A lone histidine, set on a helix between an arginine and a glutamine, marked the site that this nanobody was modelled to cover. The target was a protein from an unclassified Bradyrhizobium containing an RNA polymerase alpha subunit C-terminal domain. Every structure and binding effect here is a model prediction, and experiments might show otherwise.

Target: MRVEAIQFSDETSLDQIDLPPRLRNALKIEGVETVGEVRNMADADLLSFQNLGAASVRHLRQLFGASRSDQRRKGRGGG

Starting nanobody: QVQLQESGGGLVQAGGSLRLSCAASGNTVSGKAFGWYRQAPGKEREFVAAILEGDVTVYADSVKGRFTISRDNAKNTVYLQMNSLKPEDTAVYYCASLDDGYWGQGTQVTVSS

The two are predicted to dock like this:
Amino acid sequence: MRVEAIQFSDETSLDQIDLPPRLRNALKIEGVETVGEVRNMADADLLSFQNLGAASVRHLRQLFGASRSDQRRKGRGGG
Amino acid sequence: QVQLQESGGGLVQAGGSLRLSCAASGNTVSGKAFGWYRQAPGKEREFVAAILEGDVTVYADSVKGRFTISRDNAKNTVYLQMNSLKPEDTAVYYCASLDDGYWGQGTQVTVSS
Repeated sequence: MRVEAIQFSDETSLDQIDLPPRLRNALKIEGVETVGEVRNMADADLLSFQNLGAASVRHLRQLFGASRSDQRRKGRGGG
Repeated sequence: QVQLQESGGGLVQAGGSLRLSCAASGNTVSGKAFGWYRQAPGKEREFVAAILEGDVTVYADSVKGRFTISRDNAKNTVYLQMNSLKPEDTAVYYCASLDDGYWGQGTQVTVSS
């Protein structure tokens, strides 16, 4: 059965989630504090962070959902 | 279409254990991200645990060390082992396919003091 997914609010602090230490530390060093901030960054922006690789970015998208920045770019053609 | 069916909930004393199961149909659990969420009466649904690509696991701080998420690809099932249960763990527990955005119907867990 499909129901509407409720994952995290944008205001949820990343400190409330026991992320792998490498991932938590990499985001903290760059000043990323909330789930909403992760959602607002493009994959390319996250990949520019020290100690974040492609696998880490995929994990962030699985856990927190798709990038709004990348989705805006893909969807701008029609509106 | 993915369908998720939770089971294994029930009434348990504080300090006890339960294992929840989430049987998936319509898609494989192998390689995909699944999570457990819970909702207590009058509260919003909150994150409990996830198992991600490569079997990387993530937990809410409130359950770390007590709960373990796992999967059995042969049975196409995701599990949540809950140990050292507290009354605060009382909630309806939902399995979710994080990649596909589907939820199950939920299973009630009640922890008595």

Numbering is sequential along each chain, without an antibody scheme. At the start, CDR2 lay against the target helix carrying R58, H59, Q62 and L63, and ran alongside the target loop around D18. The framework and CDR3 met the target's N-terminal stretch.

## Round 1

The first mutations were A33->Q in CDR1, with A50->W and Y59->K in CDR2. A33 had rested against target Q62, A50 had grazed target L63, and Y59 had shared a backbone hydrogen bond with target D18. The predicted loss was large. The variant could not be placed reliably; crowding where the alanines had been was plausible but unproven.

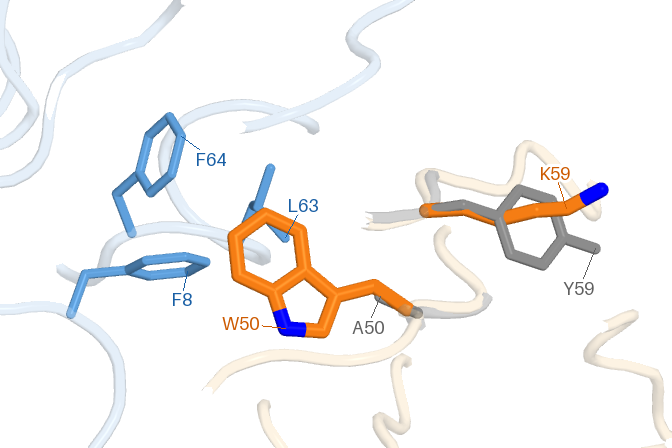
Binder Y59->K and A50->W laid onto the earlier pose near target F8, L63 and F64, with old side chains gray, new ones orange and target residues blue. In every panel, a dashed line is a polar contact in that particular model; only those that persist from model to model count as bonds in the text.

## Round 2

A33->S was combined with L52->R in CDR2 and Y102->D in CDR3. The old residues had touched target Q62, H59 and Q62, and R2, respectively. Predicted affinity decreased sharply, and no dependable pose emerged. An arginine facing the helix that carries target R58 and R61 might have been repelled, though any of the three could have been responsible.

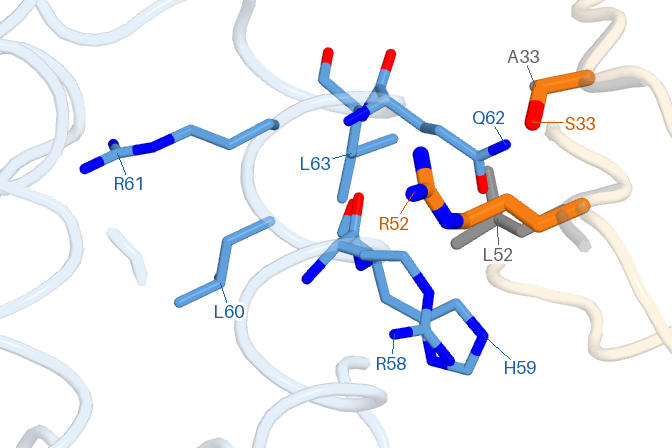
Binder L52->R and A33->S laid onto the earlier pose beside target R58, H59, R61 and Q62.

## Round 3

G31->R replaced a CDR1 glycine that had brushed target Q62, and Y102->I a tyrosine lying against target R2. The pair was predicted to be tolerated, with no clear gain, so the starting design stayed. R31 still only skimmed Q62, I102 had no lasting contact, and binder L52 came away from Q62. The tyrosine's contact therefore looked dispensable.

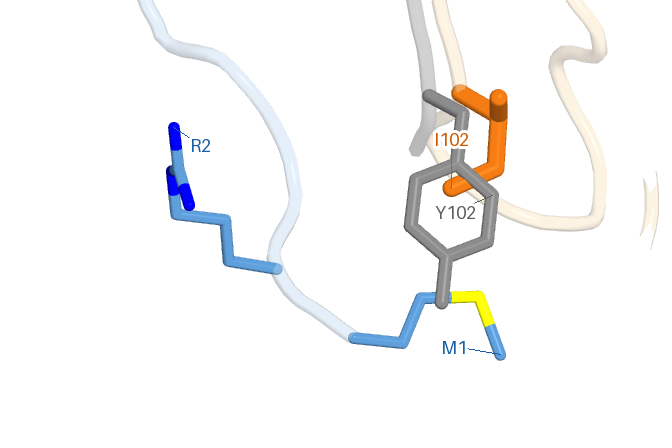
Binder Y102->I near target M1 and R2.

## Round 4

Next came Y59->S and, in CDR3, D99->S. Y59 had been paired with target D18 through its backbone, while D99 had just reached target Q62. Predicted affinity increased, and this became the working design. S59 kept the backbone bond, which evidently needed no aromatic ring, and S99 made no steady contact. Framework D61 now also leaned on target Q16, perhaps contributing to a gain that neither serine could claim alone.

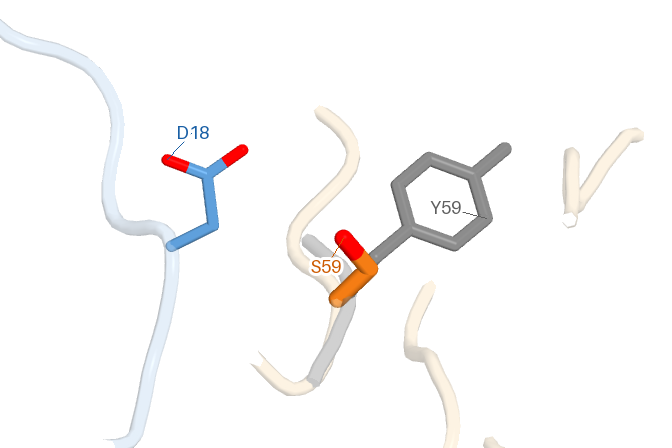
Binder Y59->S beside target D18.

## Round 5

Two CDR2 valines were enlarged by V56->L and V58->I. V56 had sat against target H59, and V58 against target L19 and L63. The change was expected to hurt and was dropped. Both new side chains kept those partners and added target P20. More contact did not mean a better fit, possibly because the space between the target's loop and helix was already filled.

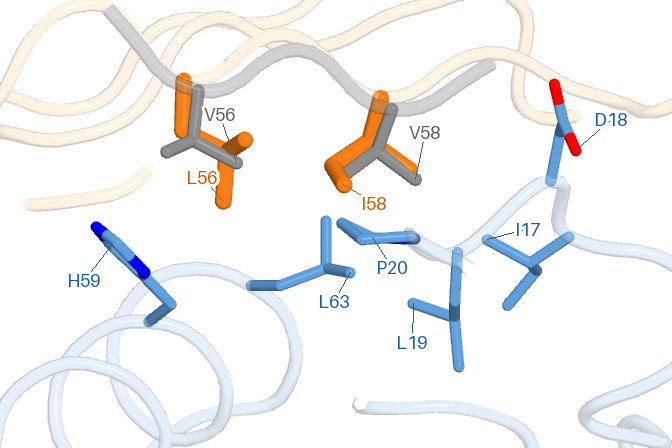
Binder V58->I and V56->L among target L19, P20, H59 and L63.

## Round 6

G31->R returned, alongside E53->D in CDR2 and Y102->W. G31 had been marginal to target Q62, and Y102 now touched target M1. E53 had lain along target R58 and Q62, forming a salt bridge to R58 and hydrogen bonds from its backbone to H59 and Q62. The result was a predicted loss. D53 retained the polar links but lost the packing, suggesting that glutamate's extra length mattered. R31 stayed peripheral, and W102's added contact with target R2 did not rescue the variant.

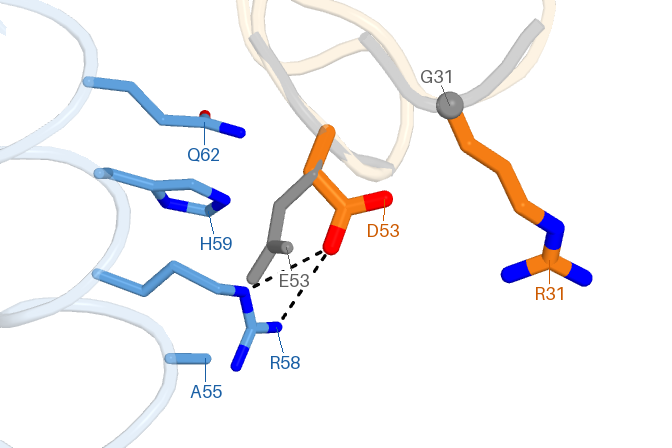
Binder E53->D and G31->R near target R58, H59 and Q62.

## Round 7

This round made V29->I in CDR1, T57->L in CDR2 and Y102->K. V29 had no regular partner, T57 had grazed target P20, and Y102 had touched target M1. The set was predicted to be advantageous and was carried forward. I29 remained out of contact, L57 brushed target D18 and P20, K102 just reached target V3, and binder L52 left target Q62. These contacts did not explain the gain.

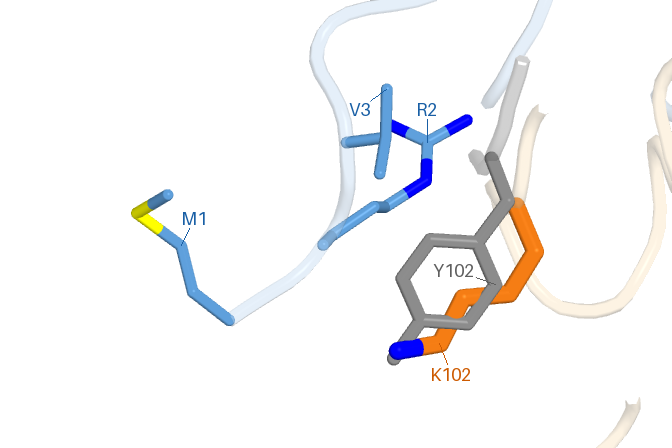
Binder Y102->K near target M1, R2 and V3.

## Round 8

A50->V and L57->M altered residues in faint contact with target L63 and with target D18 and P20, respectively. Predicted affinity fell, and neither was kept. V50 came no closer to L63, M57 skimmed only P20, and binder L52 regained target Q62. The cause was unclear, although this was the second loss involving a larger residue at position 50.

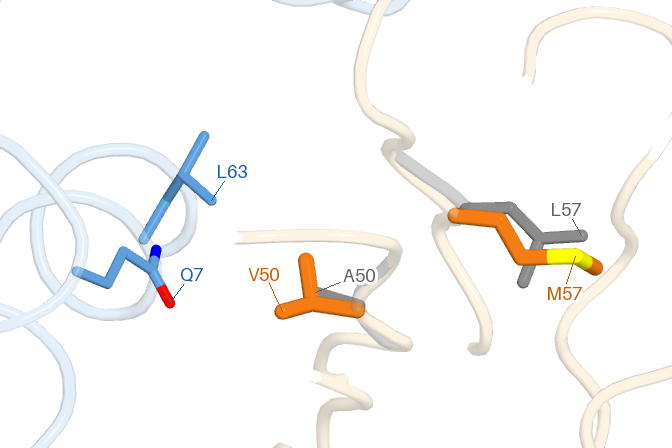
Binder L57->M and A50->V with target Q7 and L63.

## Round 9

V56->A shortened the valine against target H59, while G101->I added a side chain in CDR3 where glycine had brushed target V3. Together they were predicted to be damaging. A56 nearly lost H59, and I101 met target R2. Taken with round 5, this suggested that valine was about the size position 56 needed, though losing the flexible glycine could also have mattered.

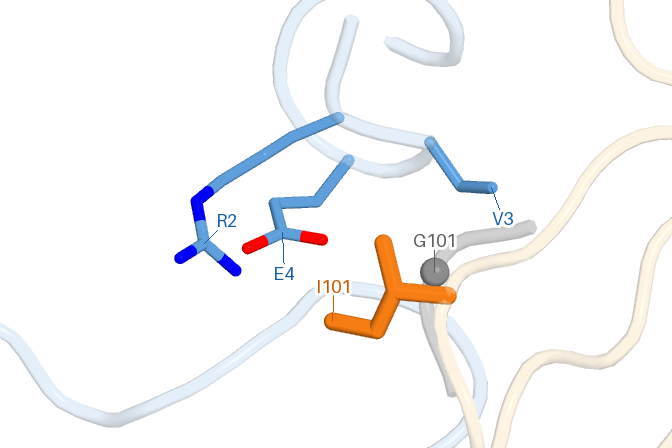
Binder G101->I beside target R2, V3 and E4.

## Round 10

E53->Q neutralized the residue bridging to target R58 and bonding to H59 and Q62, and V58->Y enlarged the one resting on target L19. A large predicted loss followed. Q53 kept only its links to Q62. Y58 spread across target L19, P20, H59 and L63 and hydrogen-bonded to H59, while binder F47 and L52 gained contacts and A33 lost Q62. The ring probably forced the interface to shift, with the missing salt bridge a likely further cost.

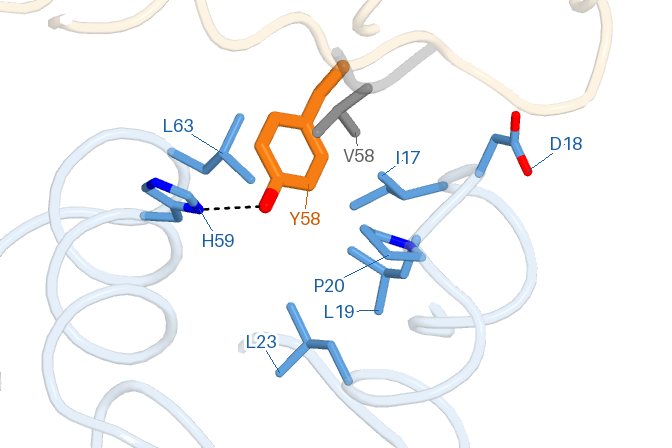
Binder V58->Y among target L19, P20, H59 and L63.

## Round 11

L52->V and G101->D changed residues that had lain against target H59 and grazed target V3, respectively. Predicted affinity decreased. V52 touched target H59, Q62 and L63, but framework F47 lost L63. D101 met target R2 and hydrogen-bonded to the backbone of V3, while sitting close to target E4. That repulsion or the loosened F47 may have outweighed the additions, or position 101 may simply have suited glycine, as round 9 hinted.

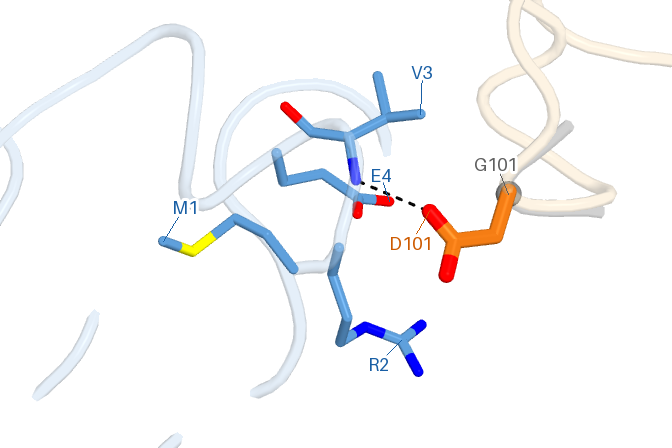
Binder G101->D near target R2, V3 and E4.

## Round 12

The mutations were A33->R, S59->V and K102->V, at residues that had touched target Q62, paired with the backbone of target D18, and brushed target V3. They were expected to hurt badly, and the complex could not be modelled with confidence. Arginine was a reasonable suspect, bringing bulk and positive charge toward an already basic helix, but it was not tested alone.

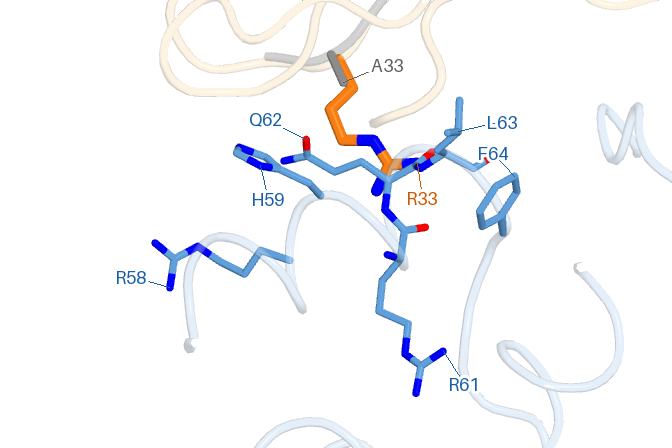
Binder A33->R laid onto the earlier pose near target R58, R61 and Q62.

## Round 13

F34->Y changed a CDR1 residue with no steady target contact, and L57->T restored the original threonine where leucine had skimmed target D18 and P20. Predicted affinity was essentially unchanged, so the working design stood. Y34 made no lasting contact either, and T57 grazed only P20. Unless the two effects cancelled, L57 had contributed little to the gain in round 7.

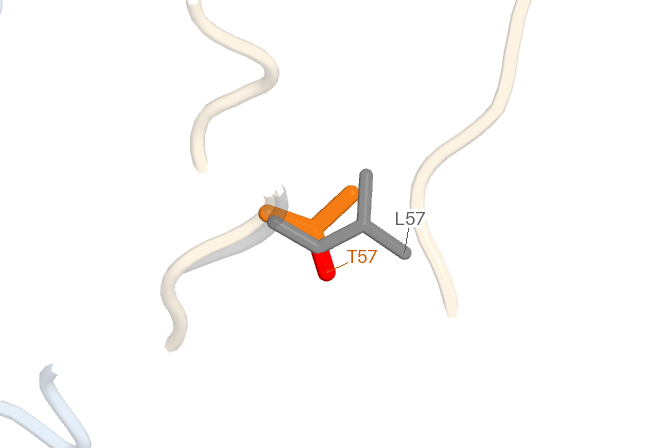
Binder L57->T, with no target residue close enough to draw.

## Round 14

A33->T replaced the alanine against target Q62, and S59->H the serine whose backbone paired with target D18. This brought a predicted gain, and both entered the working design. T33 touched Q62 only lightly, and binder H59 preserved the backbone bond just as tyrosine and serine had. No new contact accounted for the improvement; a subtle change in how the loops sat was one possibility.

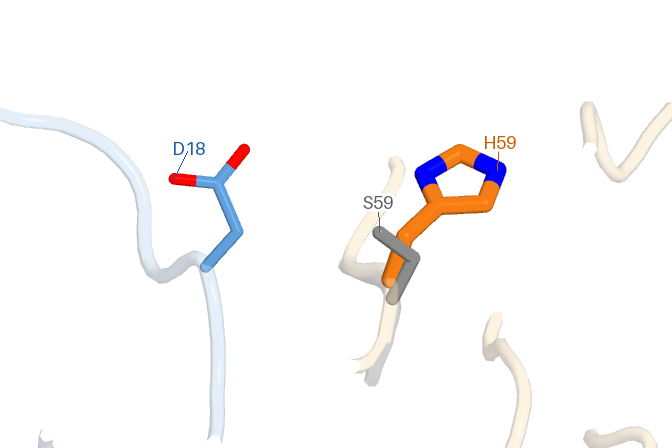
Binder S59->H beside target D18.

## Round 15

L52->K and, in CDR3, L98->I altered leucines that had rested on target H59 and V3, respectively. The pair was predicted to be severely damaging, leaving no trustworthy pose. As in round 2, a positive charge at position 52 had been aimed at the basic helix. Isoleucine's branching close to the backbone might also have spoiled the fit against V3.

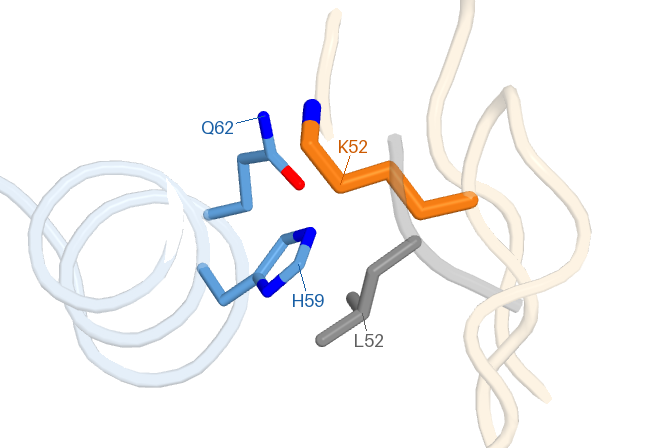
Binder L52->K laid onto the earlier pose near target H59 and Q62.

## Round 16

T33->R, E53->G and V56->I were made together. T33 had brushed target Q62, E53 had held target R58, H59 and Q62, and V56 had lain against target H59. Predicted affinity dropped steeply, and the binding mode became uncertain. Glycine could not supply the salt bridge, and the other two mutations added bulk beside the same helix, so several causes were plausible.

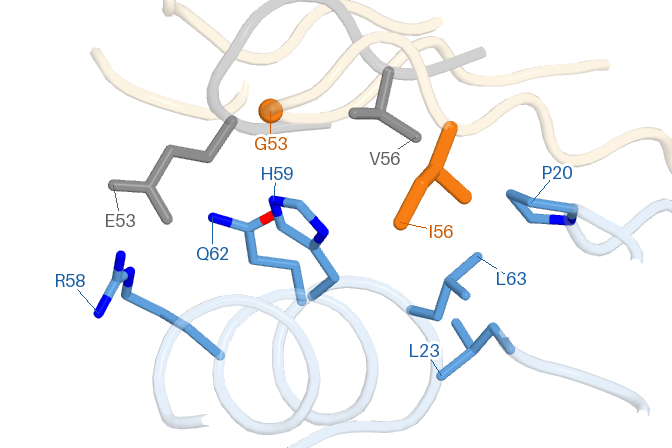
Binder E53->G and V56->I laid onto the earlier pose near target R58, H59 and Q62.

## Round 17

In CDR3, S97->T changed a residue that had grazed target V3, and L98->R one that had sat firmly against it. The predicted loss was again large. T97 lost contact, while R98 hydrogen-bonded to the backbone of target F64 and came near the like charge of target R39. Binder Y37 and A96 also let go of V3. The hydrophobic cluster around that valine had apparently come apart, a cost that new contacts from binder T33 and V58 did not offset.

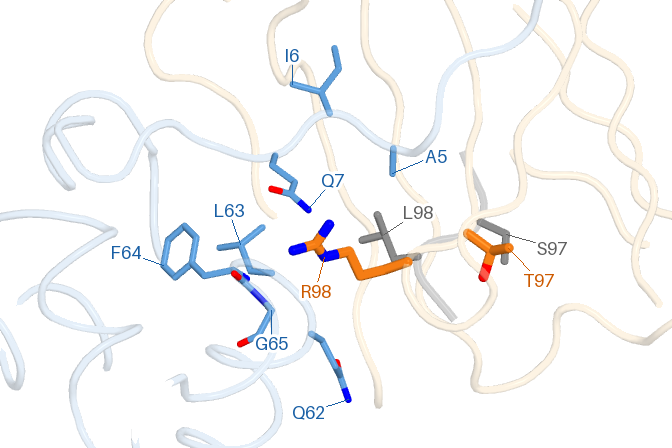
Binder L98->R and S97->T near target Q7, L63 and F64.

## Round 18

V58->L and A96->V each added a little bulk. V58 had lightly touched target I17 through P20 and L63, and A96 in CDR3 had been seated against target V3. The combination was expected to hurt greatly, and no reliable complex was obtained. Both positions may have lacked room, consistent with the earlier losses involving larger residues at 58.

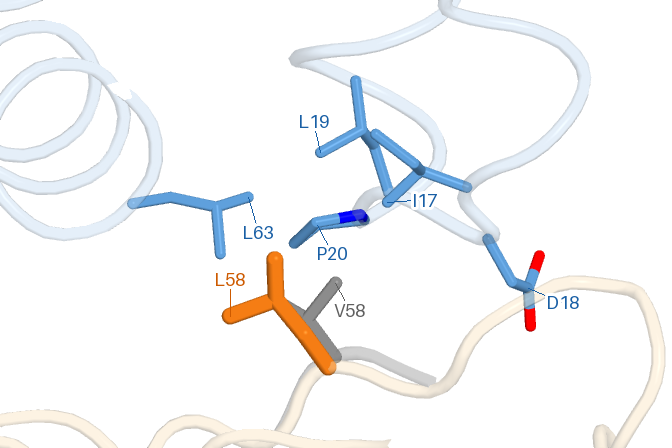
Binder V58->L laid onto the earlier pose near target L19, P20 and L63.

## The design and its target

The best design came from round 14. It carried V29->I, A33->T, T57->L, Y59->H, D99->S and Y102->K, with a confidently modelled interface and a large predicted gain over the start.

Final nanobody: QVQLQESGGGLVQAGGSLRLSCAASGNTISGKTFGWYRQAPGKEREFVAAILEGDVLVHADSVKGRFTISRDNAKNTVYLQMNSLKPEDTAVYYCASLSDGKWGQGTQVTVSS

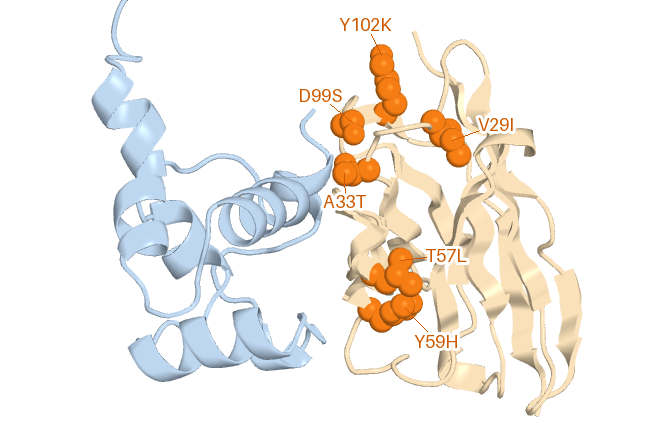
The final complex, with the target pale blue, the binder pale orange and side chains that differ from the start as orange spheres.

The predicted gains came from mutations at the margins or at a backbone contact. Since mutations always came in groups, the preferences at individual positions remained inferences.

Along the target's helix, the predictions favored a long acidic side chain at binder 53 for target R58, with nonpolar L52 and V56 against target H59. At the target's loop, they favored backbone pairing from binder 59 to D18 and from D61 to Q16, along with the salt bridge from binder K64 to D18. Target V3 was best served by a snug hydrophobic cluster of binder Y37, A96, L98 and W103, while binder F47 covered target F8 and L63. The framework contacts persisted but were never tested by mutation.

The predictions favored keeping binder 33, 50, 58 and 96 compact and 101 as glycine. They argued against positive charge at 33, 52 or 98, against shortening or neutralizing E53, and against enlarging a side chain merely to touch more of the target.